# Substitutions in a nanobody against a DUF3006 family protein

The starting design is a nanobody that sits against a DUF3006 family protein from Bacillaceae, mainly through its CDR1 and CDR3 loops.

Target sequence: MKGFLDRIENDRHAVIIVEEINQQFVIAKNHLPSGSQIHDWFELSEKDGDIINISLDRKTTEIQKNKTENLINRVRTKNKGSKFKKRG

Starting nanobody: QVQLVESGGGLVQAGGSLRLSCAASGILFEFFPMAWYRQDPGKQRALVARIKRNGRTDYDDSVKGRFTISRDNAKNTVHLQMNSLKPEDTAVYYCNADLGGLGESYWGQGTQVTVSS

Here is the predicted structure of the unmutated complex.
């Protein structure tokens, strides 16, 4: 199943949201894959209500970034007087 | 930092009651299964009662019908109501917070329960 890193609490606990089952899960921060960032997407394995495996899903992460960027760029393109304003 | 602080232990006569409490800080309490373990001298800790995130409970057979575990997510506390106490219930009782899988496990310092005949 797929989920994303919502937040880190107490610098110890990673909260992961799995929208397809409308649930939140917690794992230890130090078990996040190396290079994980807030709003990154993951492939998850679950057993008996616990997350037992997690890996970065870079394809899904990029798709979500592209959807956001496409929305921002579409708004800019409707205002044809604006050019090369970078997202910052 | 994570802290689990037990209270409510003490000396009680057989047939009596005690209520153990555990106050948790530094965890997302509502996500953690909570448990009480006991430890006898020279032995490993043994599960007494567990309460899951959804409120479901599990008990060791020796305490069923006598002990009740409960949680209060608003106060970040878990309790063990211990009724009809027996001398065999004498032990150090530990509060435990345990997220399985890729979670973490935390322990309190323990509280002594002594049941005299």
């Amino acid at each position: 199943m797929k989920g994303f890193l919502d937040r880190i609490e107490n610098d110890r606990h990673a909260v992961i949201i799995v929208e397809e089952i409308n649930q939140q899960f917690v794992i230890a921060k130090n078990h996040l894959p190396s290079g994980s960032q807030i709003h990154d997407w993951f492939e998850l394995s679950e057993k008996d209500g616990d997350i037992i495996n997690i890996s970065l899903d870079r394809k899904t992460t990029e798709i979500q970034k592209n959807k956001t960027e496409n929305l921002i760029n579409r708004v800019r393109t409707k205002n044809k007087g604006s050019k090369f304003k970078k997202r910052g | 930092q994570v802290q689990l602080v037990e209270s409510g232990g003490g000396l009680v006569q057989a047939g009596g009651s005690l209520r153990l409490s555990c106050a948790a800080s530094g965890i997302l309490f509502e996500f953690f299964p909570m448990a009480w373990y006991r430890q006898d001298p020279g032995k490993q800790r043994a599960l007494v009662a567990r309460i899951k995130r959804n409120g479901r409970t599990d008990y060791d057979d020796s305490v069923k019908g006598r002990f009740t575990i409960s949680r209060d997510n608003a106060k970040n506390t878990v309790h063990l109501q211990m009724n009809s106490l027996k001398p065999e219930d004498t032990a150090v009782y530990y509060c435990n917070a345990d997220l399985g899988g890729l979670g973490e496990s935390y322990w309190g310092q323990g509280t002594q329960v002594t049941v005299s005949s």

Numbering runs sequentially along each chain, without an antibody scheme. The binder's CDR1 lies across target Glu9, Asn10, His13, Gln24 and Val26, while CDR3 reaches target Val26 to Ala28, His31 and the strand from Ile51 to Ile54. All structures and effects here are computed from models of the interface, not measured.

Every substitution is in the binder. Each mutant is built on and compared with the template, the best design so far.

## Tyrosine at 32, leucine at 103

What happens with tyrosine in place of Phe32 and leucine in place of Gly103? The predicted effect is strongly negative. In the template, Phe32 of CDR1 rests on target His13, and Gly103 of CDR3 grazes target Ile27, Ala28 and His31. The mutant cannot be placed reliably. Leucine may crowd the loop, but tyrosine's added hydroxyl could also contribute.

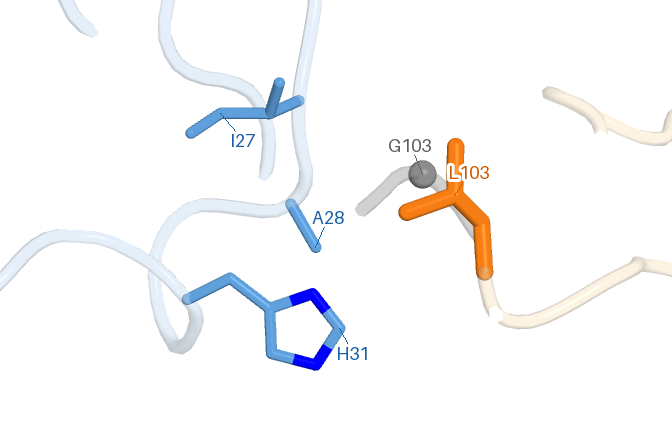
Leucine in place of Gly103, overlaid on the template's pose, with the old residue gray, the new one orange and target Ile27, Ala28 and His31 blue. The close-ups each come from a single predicted structure, whose polar contacts are dashed; the text goes by what most predictions agree on, which may be fewer bonds.

## Serine at 53

How does serine in place of Arg53 fare? It is computed to be unfavorable. This CDR2 arginine donates a hydrogen bond to the backbone of target Gln24. Serine is probably too short to do so, which may matter in this template, though the mutant's position is too uncertain to tell.

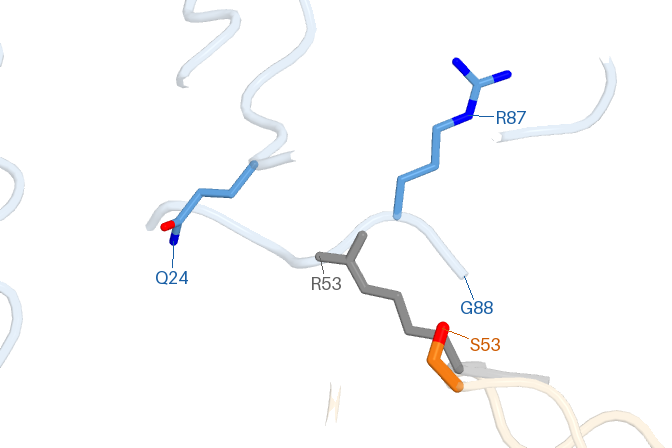
Serine in place of Arg53, with target Gln24, Arg87 and Gly88.

## Leucine at 31, serine at 100

What follows from leucine in place of Phe31 and serine in place of Gly100? The pair is computed to be highly unfavorable. Phe31 lays its ring against target Gln24 and Val26, while Gly100 skims target Asp50 and Ile51. No dependable arrangement emerges for the mutant. Leucine may cover the strand less well, or serine may restrict the bend of CDR3.

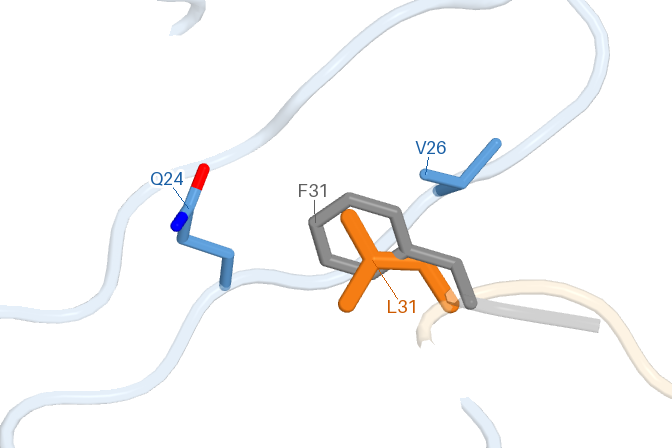
Leucine in place of Phe31, with target Gln24 and Val26.

## Phenylalanine at 99, glutamine at 104

How does CDR3 take phenylalanine in place of Leu99 and glutamine in place of Glu104? A large negative effect is predicted. Leu99 sits against target Val26 and Glu104 against target Ala28, but where their replacements lie is uncertain. Either the ring's bulk or the lost negative charge could be responsible.

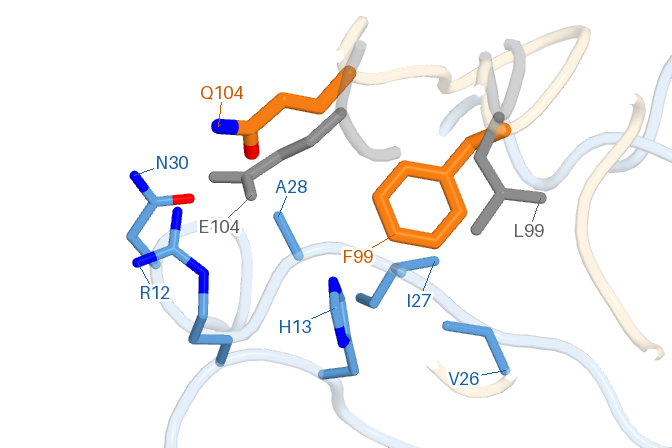
Phenylalanine in place of Leu99 and glutamine in place of Glu104, overlaid on the template's pose near target His13, Val26 and Ala28.

## Leucine at 101, isoleucine at 102

What about leucine in place of Gly101 and isoleucine in place of Leu102? This mutant is computed to be very unfavorable. Gly101 only brushes the target, but Leu102 nestles among target Ile27, His31 and Ile51 to Ile54. Its backbone also forms hydrogen bonds with His31 and the backbones of target Ala28 and Ile51.

The mutant has no convincing placement. Isoleucine branches closer to the backbone and might disturb this fit, as might a bulky neighbor at 101.

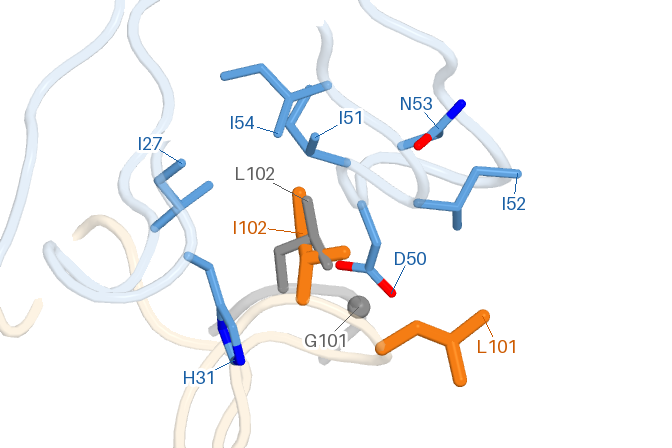
Leucine in place of Gly101 and isoleucine in place of Leu102, with target Ile27, His31 and Asp50 to Ile54.

## Asparagine at 26

What does asparagine in place of Gly26 do? The predicted effect is about neutral, and the template stays. Glycine's backbone hydrogen bond to target Asn10 gives way to faint contact with Asn10 and His13. Binder Val2 also loses contact with target Arg12, and binder Ile27 with target His13. These contacts therefore seem dispensable here.

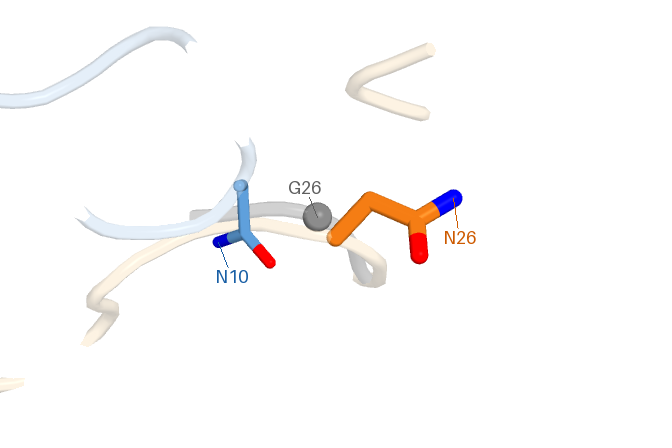
Asparagine in place of Gly26, beside target Asn10.

## Threonine at 27, glutamine at 103

How do threonine in place of Ile27 and glutamine in place of Gly103 perform? Together they are computed to be strongly unfavorable. Binder Ile27 leans on target His13, and Gly103 passes close to target Ala28 and His31. The mutant's contacts cannot be trusted, but threonine offers less nonpolar surface, and glutamine may need room that glycine does not.

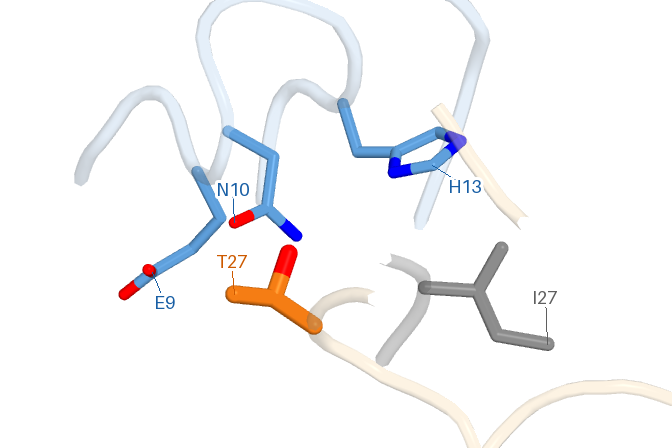
Threonine in place of binder Ile27, overlaid on the template's pose near target Glu9, Asn10 and His13.

## Alanine at 33

What comes of alanine in place of Pro33? The predicted effect is positive, and this mutant becomes the template. Neither residue keeps up a contact with the target from this CDR1 position. Elsewhere, binder Leu99 gains contact with target Ile27, while Val2 leaves target Arg12 and Leu102 loses its backbone hydrogen bond to target His31. Removing proline's ring frees the backbone, so the benefit may come from letting the loops settle differently.

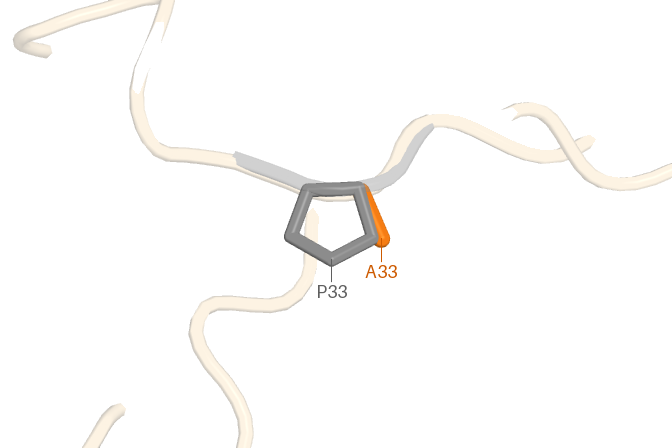
Alanine in place of Pro33, with the earlier binder overlaid on the mutant's pose and no target residue near enough to draw.

## Serine at 53, asparagine at 98

With Ala33 present, what do serine in place of Arg53 and asparagine in place of Asp98 do? They are computed to be favorable, and both join the template. The hydrogen bond to target Gln24 disappears, position 98 in CDR3 has no lasting target contact before or after, and binder Val2 returns to target Arg12.

These contacts do little to explain the gain. Serine alone is computed to be unfavorable in the starting design, so Asn98 may outweigh its cost, or that cost may change in the new surroundings.

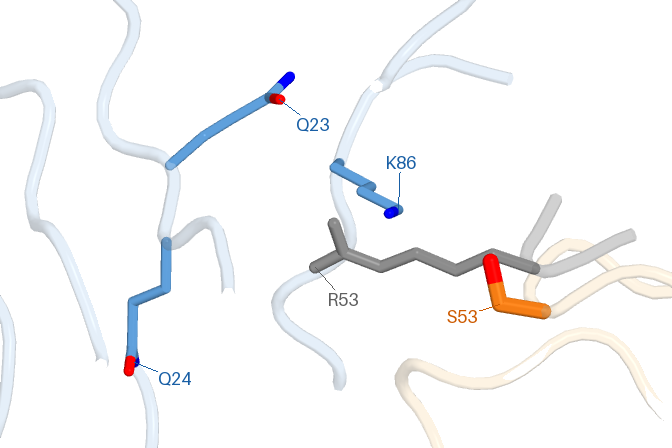
Serine in place of Arg53, with target Gln23, Gln24 and Lys86.

## Aspartate at 26, tryptophan at 102

What results from aspartate in place of Gly26 and tryptophan in place of Leu102? The predicted effect is sharply negative. The template's Gly26 bonds to target Asn10, and Leu102 fits between target Ile27, His31 and the Ile51 strand. The mutant finds no clear seat. Tryptophan may be too large for that space, although aspartate also adds a charge near target Glu9.

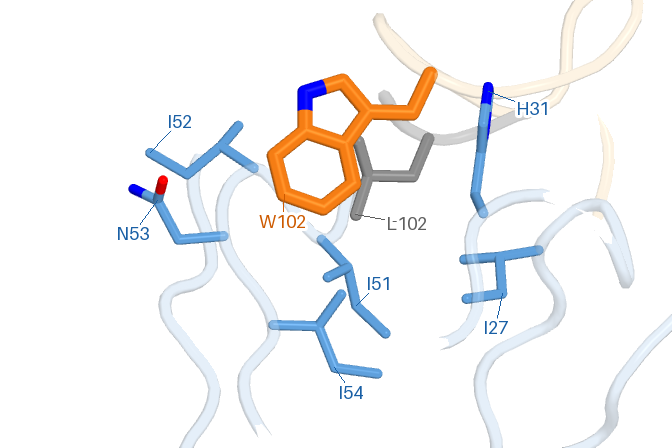
Tryptophan in place of Leu102, with target Ile27, His31 and Ile51 to Ile54.

## Leucine at 103, glutamine at 104

How do leucine in place of Gly103 and glutamine in place of Glu104 combine? The combination is computed to be highly unfavorable. Gly103 lightly meets target Ala28 and His31, and in this template Glu104 both touches Ala28 and hydrogen bonds to target His13. The mutant's placement is unresolved. Crowding or charge loss could explain the result, but neither substitution is tested alone.

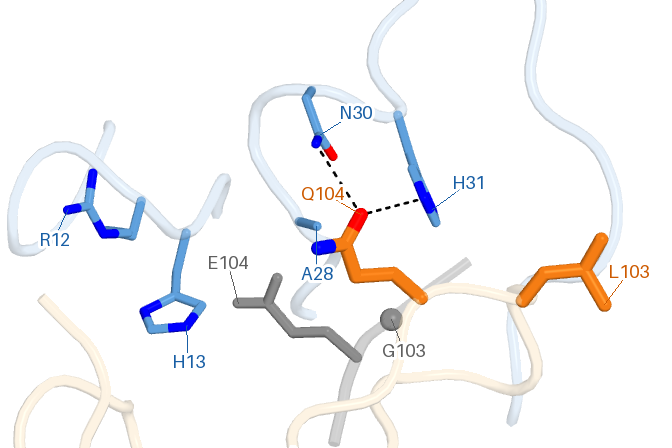
Leucine in place of Gly103 and glutamine in place of Glu104, with target Arg12, His13, Ala28 and His31.

## Proline at 27, arginine at 32

How does CDR1 respond to proline in place of Ile27 and arginine in place of Phe32? The prediction is strongly negative. Both original side chains lie against target His13, and the mutant yields no reliable complex. Proline may distort the loop, while arginine trades an aromatic face for a flexible, charged chain that may suit histidine's ring less well.

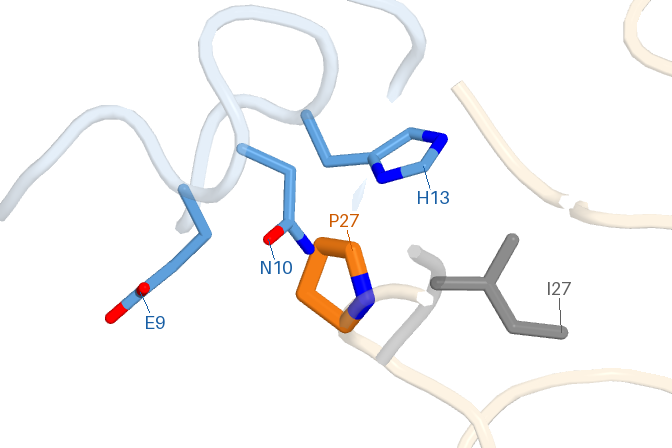
Proline in place of binder Ile27, overlaid on the template's pose near target Glu9, Asn10 and His13.

## Phenylalanine at 26, leucine at 32

What is the effect of phenylalanine in place of Gly26 and leucine in place of Phe32? It is computed to be very unfavorable. The original residues meet target Asn10 and His13 respectively, and the new contacts are uncertain. Since asparagine is tolerated at 26, losing glycine seems an insufficient explanation. The large ring added there, or the ring removed at 32, may matter more.

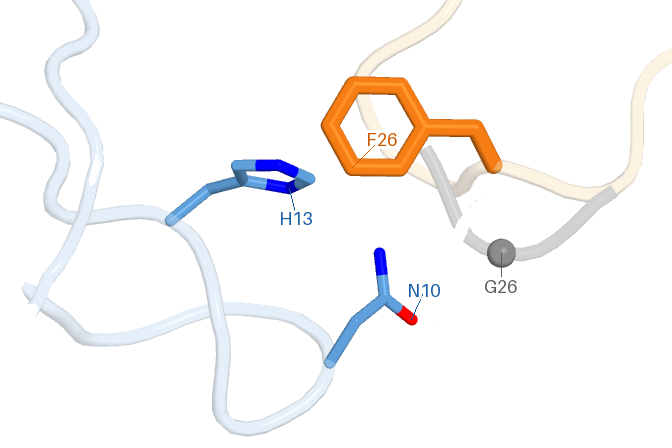
Phenylalanine in place of Gly26, overlaid on the template's pose near target Asn10 and His13.

## Asparagine at 58

How does asparagine in place of Asp58 compare? Essentially no change is predicted, so the template keeps aspartate. Neither residue consistently reaches the target from this CDR2 position, which probably explains why the charge matters little.

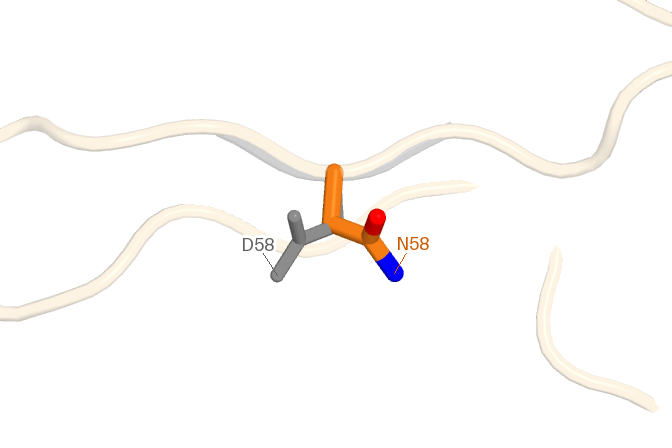
Asparagine in place of Asp58, with no target residue near enough to draw.

## Lysine at 26, proline at 99

What happens with lysine in place of Gly26 and proline in place of Leu99? The predicted effect is negative and large. In the template, Gly26 bonds to target Asn10 and Leu99 covers target Val26 and Ile27. The mutant cannot be positioned with any certainty. Proline may shrink that hydrophobic contact and bend CDR3, though lysine's length and charge could share the blame.

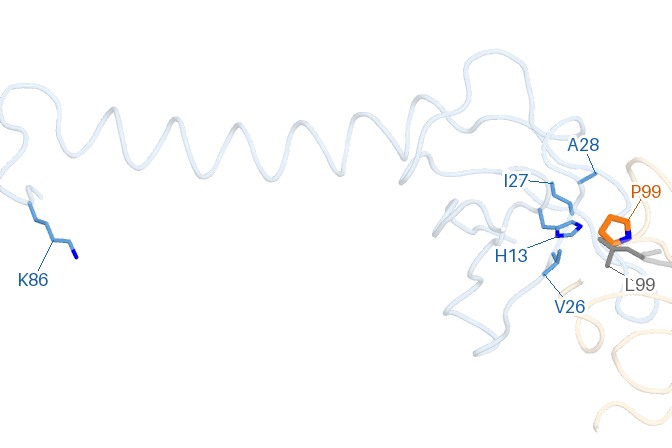
Proline in place of Leu99, with target His13, Val26, Ile27 and Ala28.

## Proline at 100, aspartate at 104

What do proline in place of Gly100 and aspartate in place of Glu104 bring? The pair is computed to be favorable and enters the template. Where glycine only skims target Asp50 and Ile51, proline rests against Asp50. Aspartate keeps glutamate's charge, its hydrogen bond to target His13 and its contact with target Ala28. The backbone of binder Gly103 also gains a hydrogen bond to target His31. A stiffer loop, a shorter acidic side chain or both may improve the fit.

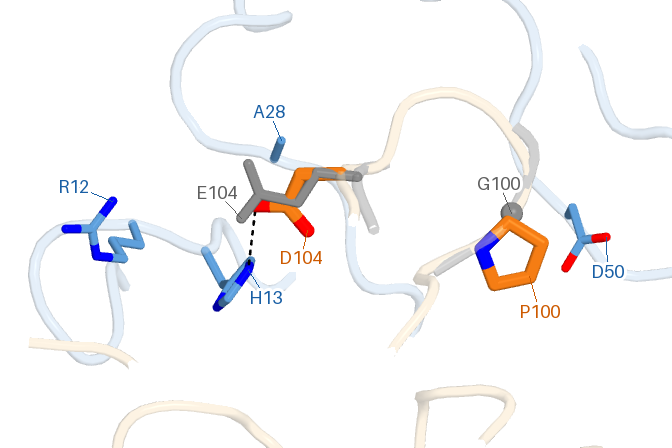
Proline in place of Gly100 and aspartate in place of Glu104, with target Arg12, His13, Ala28 and Asp50.

## The resulting design

The best design carries Ala33, Ser53, Asn98, Pro100 and Asp104. It is computed to be far more favorable than the start, and its interface is predicted with confidence.

Final nanobody: QVQLVESGGGLVQAGGSLRLSCAASGILFEFFAMAWYRQDPGKQRALVARIKSNGRTDYDDSVKGRFTISRDNAKNTVHLQMNSLKPEDTAVYYCNANLPGLGDSYWGQGTQVTVSS

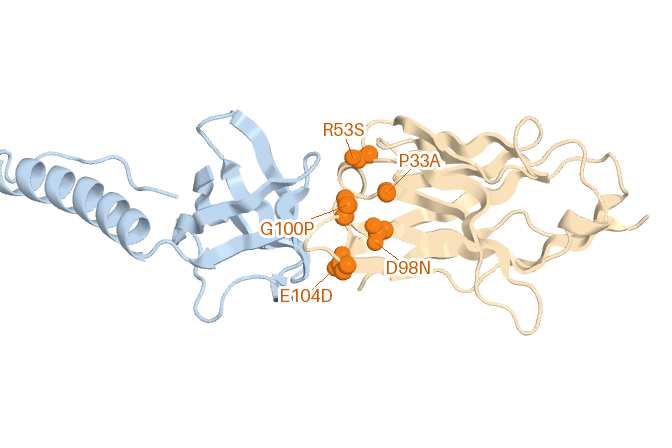
The final complex, with the target pale blue, the binder pale orange and side chains that differ from the start as orange spheres.

## What this target wants from a binder

The predictions favor a CDR3 that seats Leu102 among target Ile27, His31 and Ile51 to Ile54, with backbone hydrogen bonds to target Ala28 and Ile51. Around it, they favor leucine at 99 on target Val26 and Ile27, glycine at 103 beside target His31, and proline at 100 together with a short acidic residue at 104 that bonds to target His13.

In CDR1, the favored design keeps nonpolar side chains: binder Ile27 and Phe32 on target His13, and Leu28 and Phe31 on target Val26. Positions without direct contact count too, with alanine preferred to proline at 33 and Ser53 and Asn98 favored as a pair. Asparagine at 26 or 58 makes little predicted difference.

The predictions argue against bulky residues at 101 or 103, replacing Leu99 or Leu102, neutralizing position 104, and altering the nonpolar residues at 27, 31 and 32. Each of these cautions comes from paired substitutions, so the cost of any one alone remains uncertain.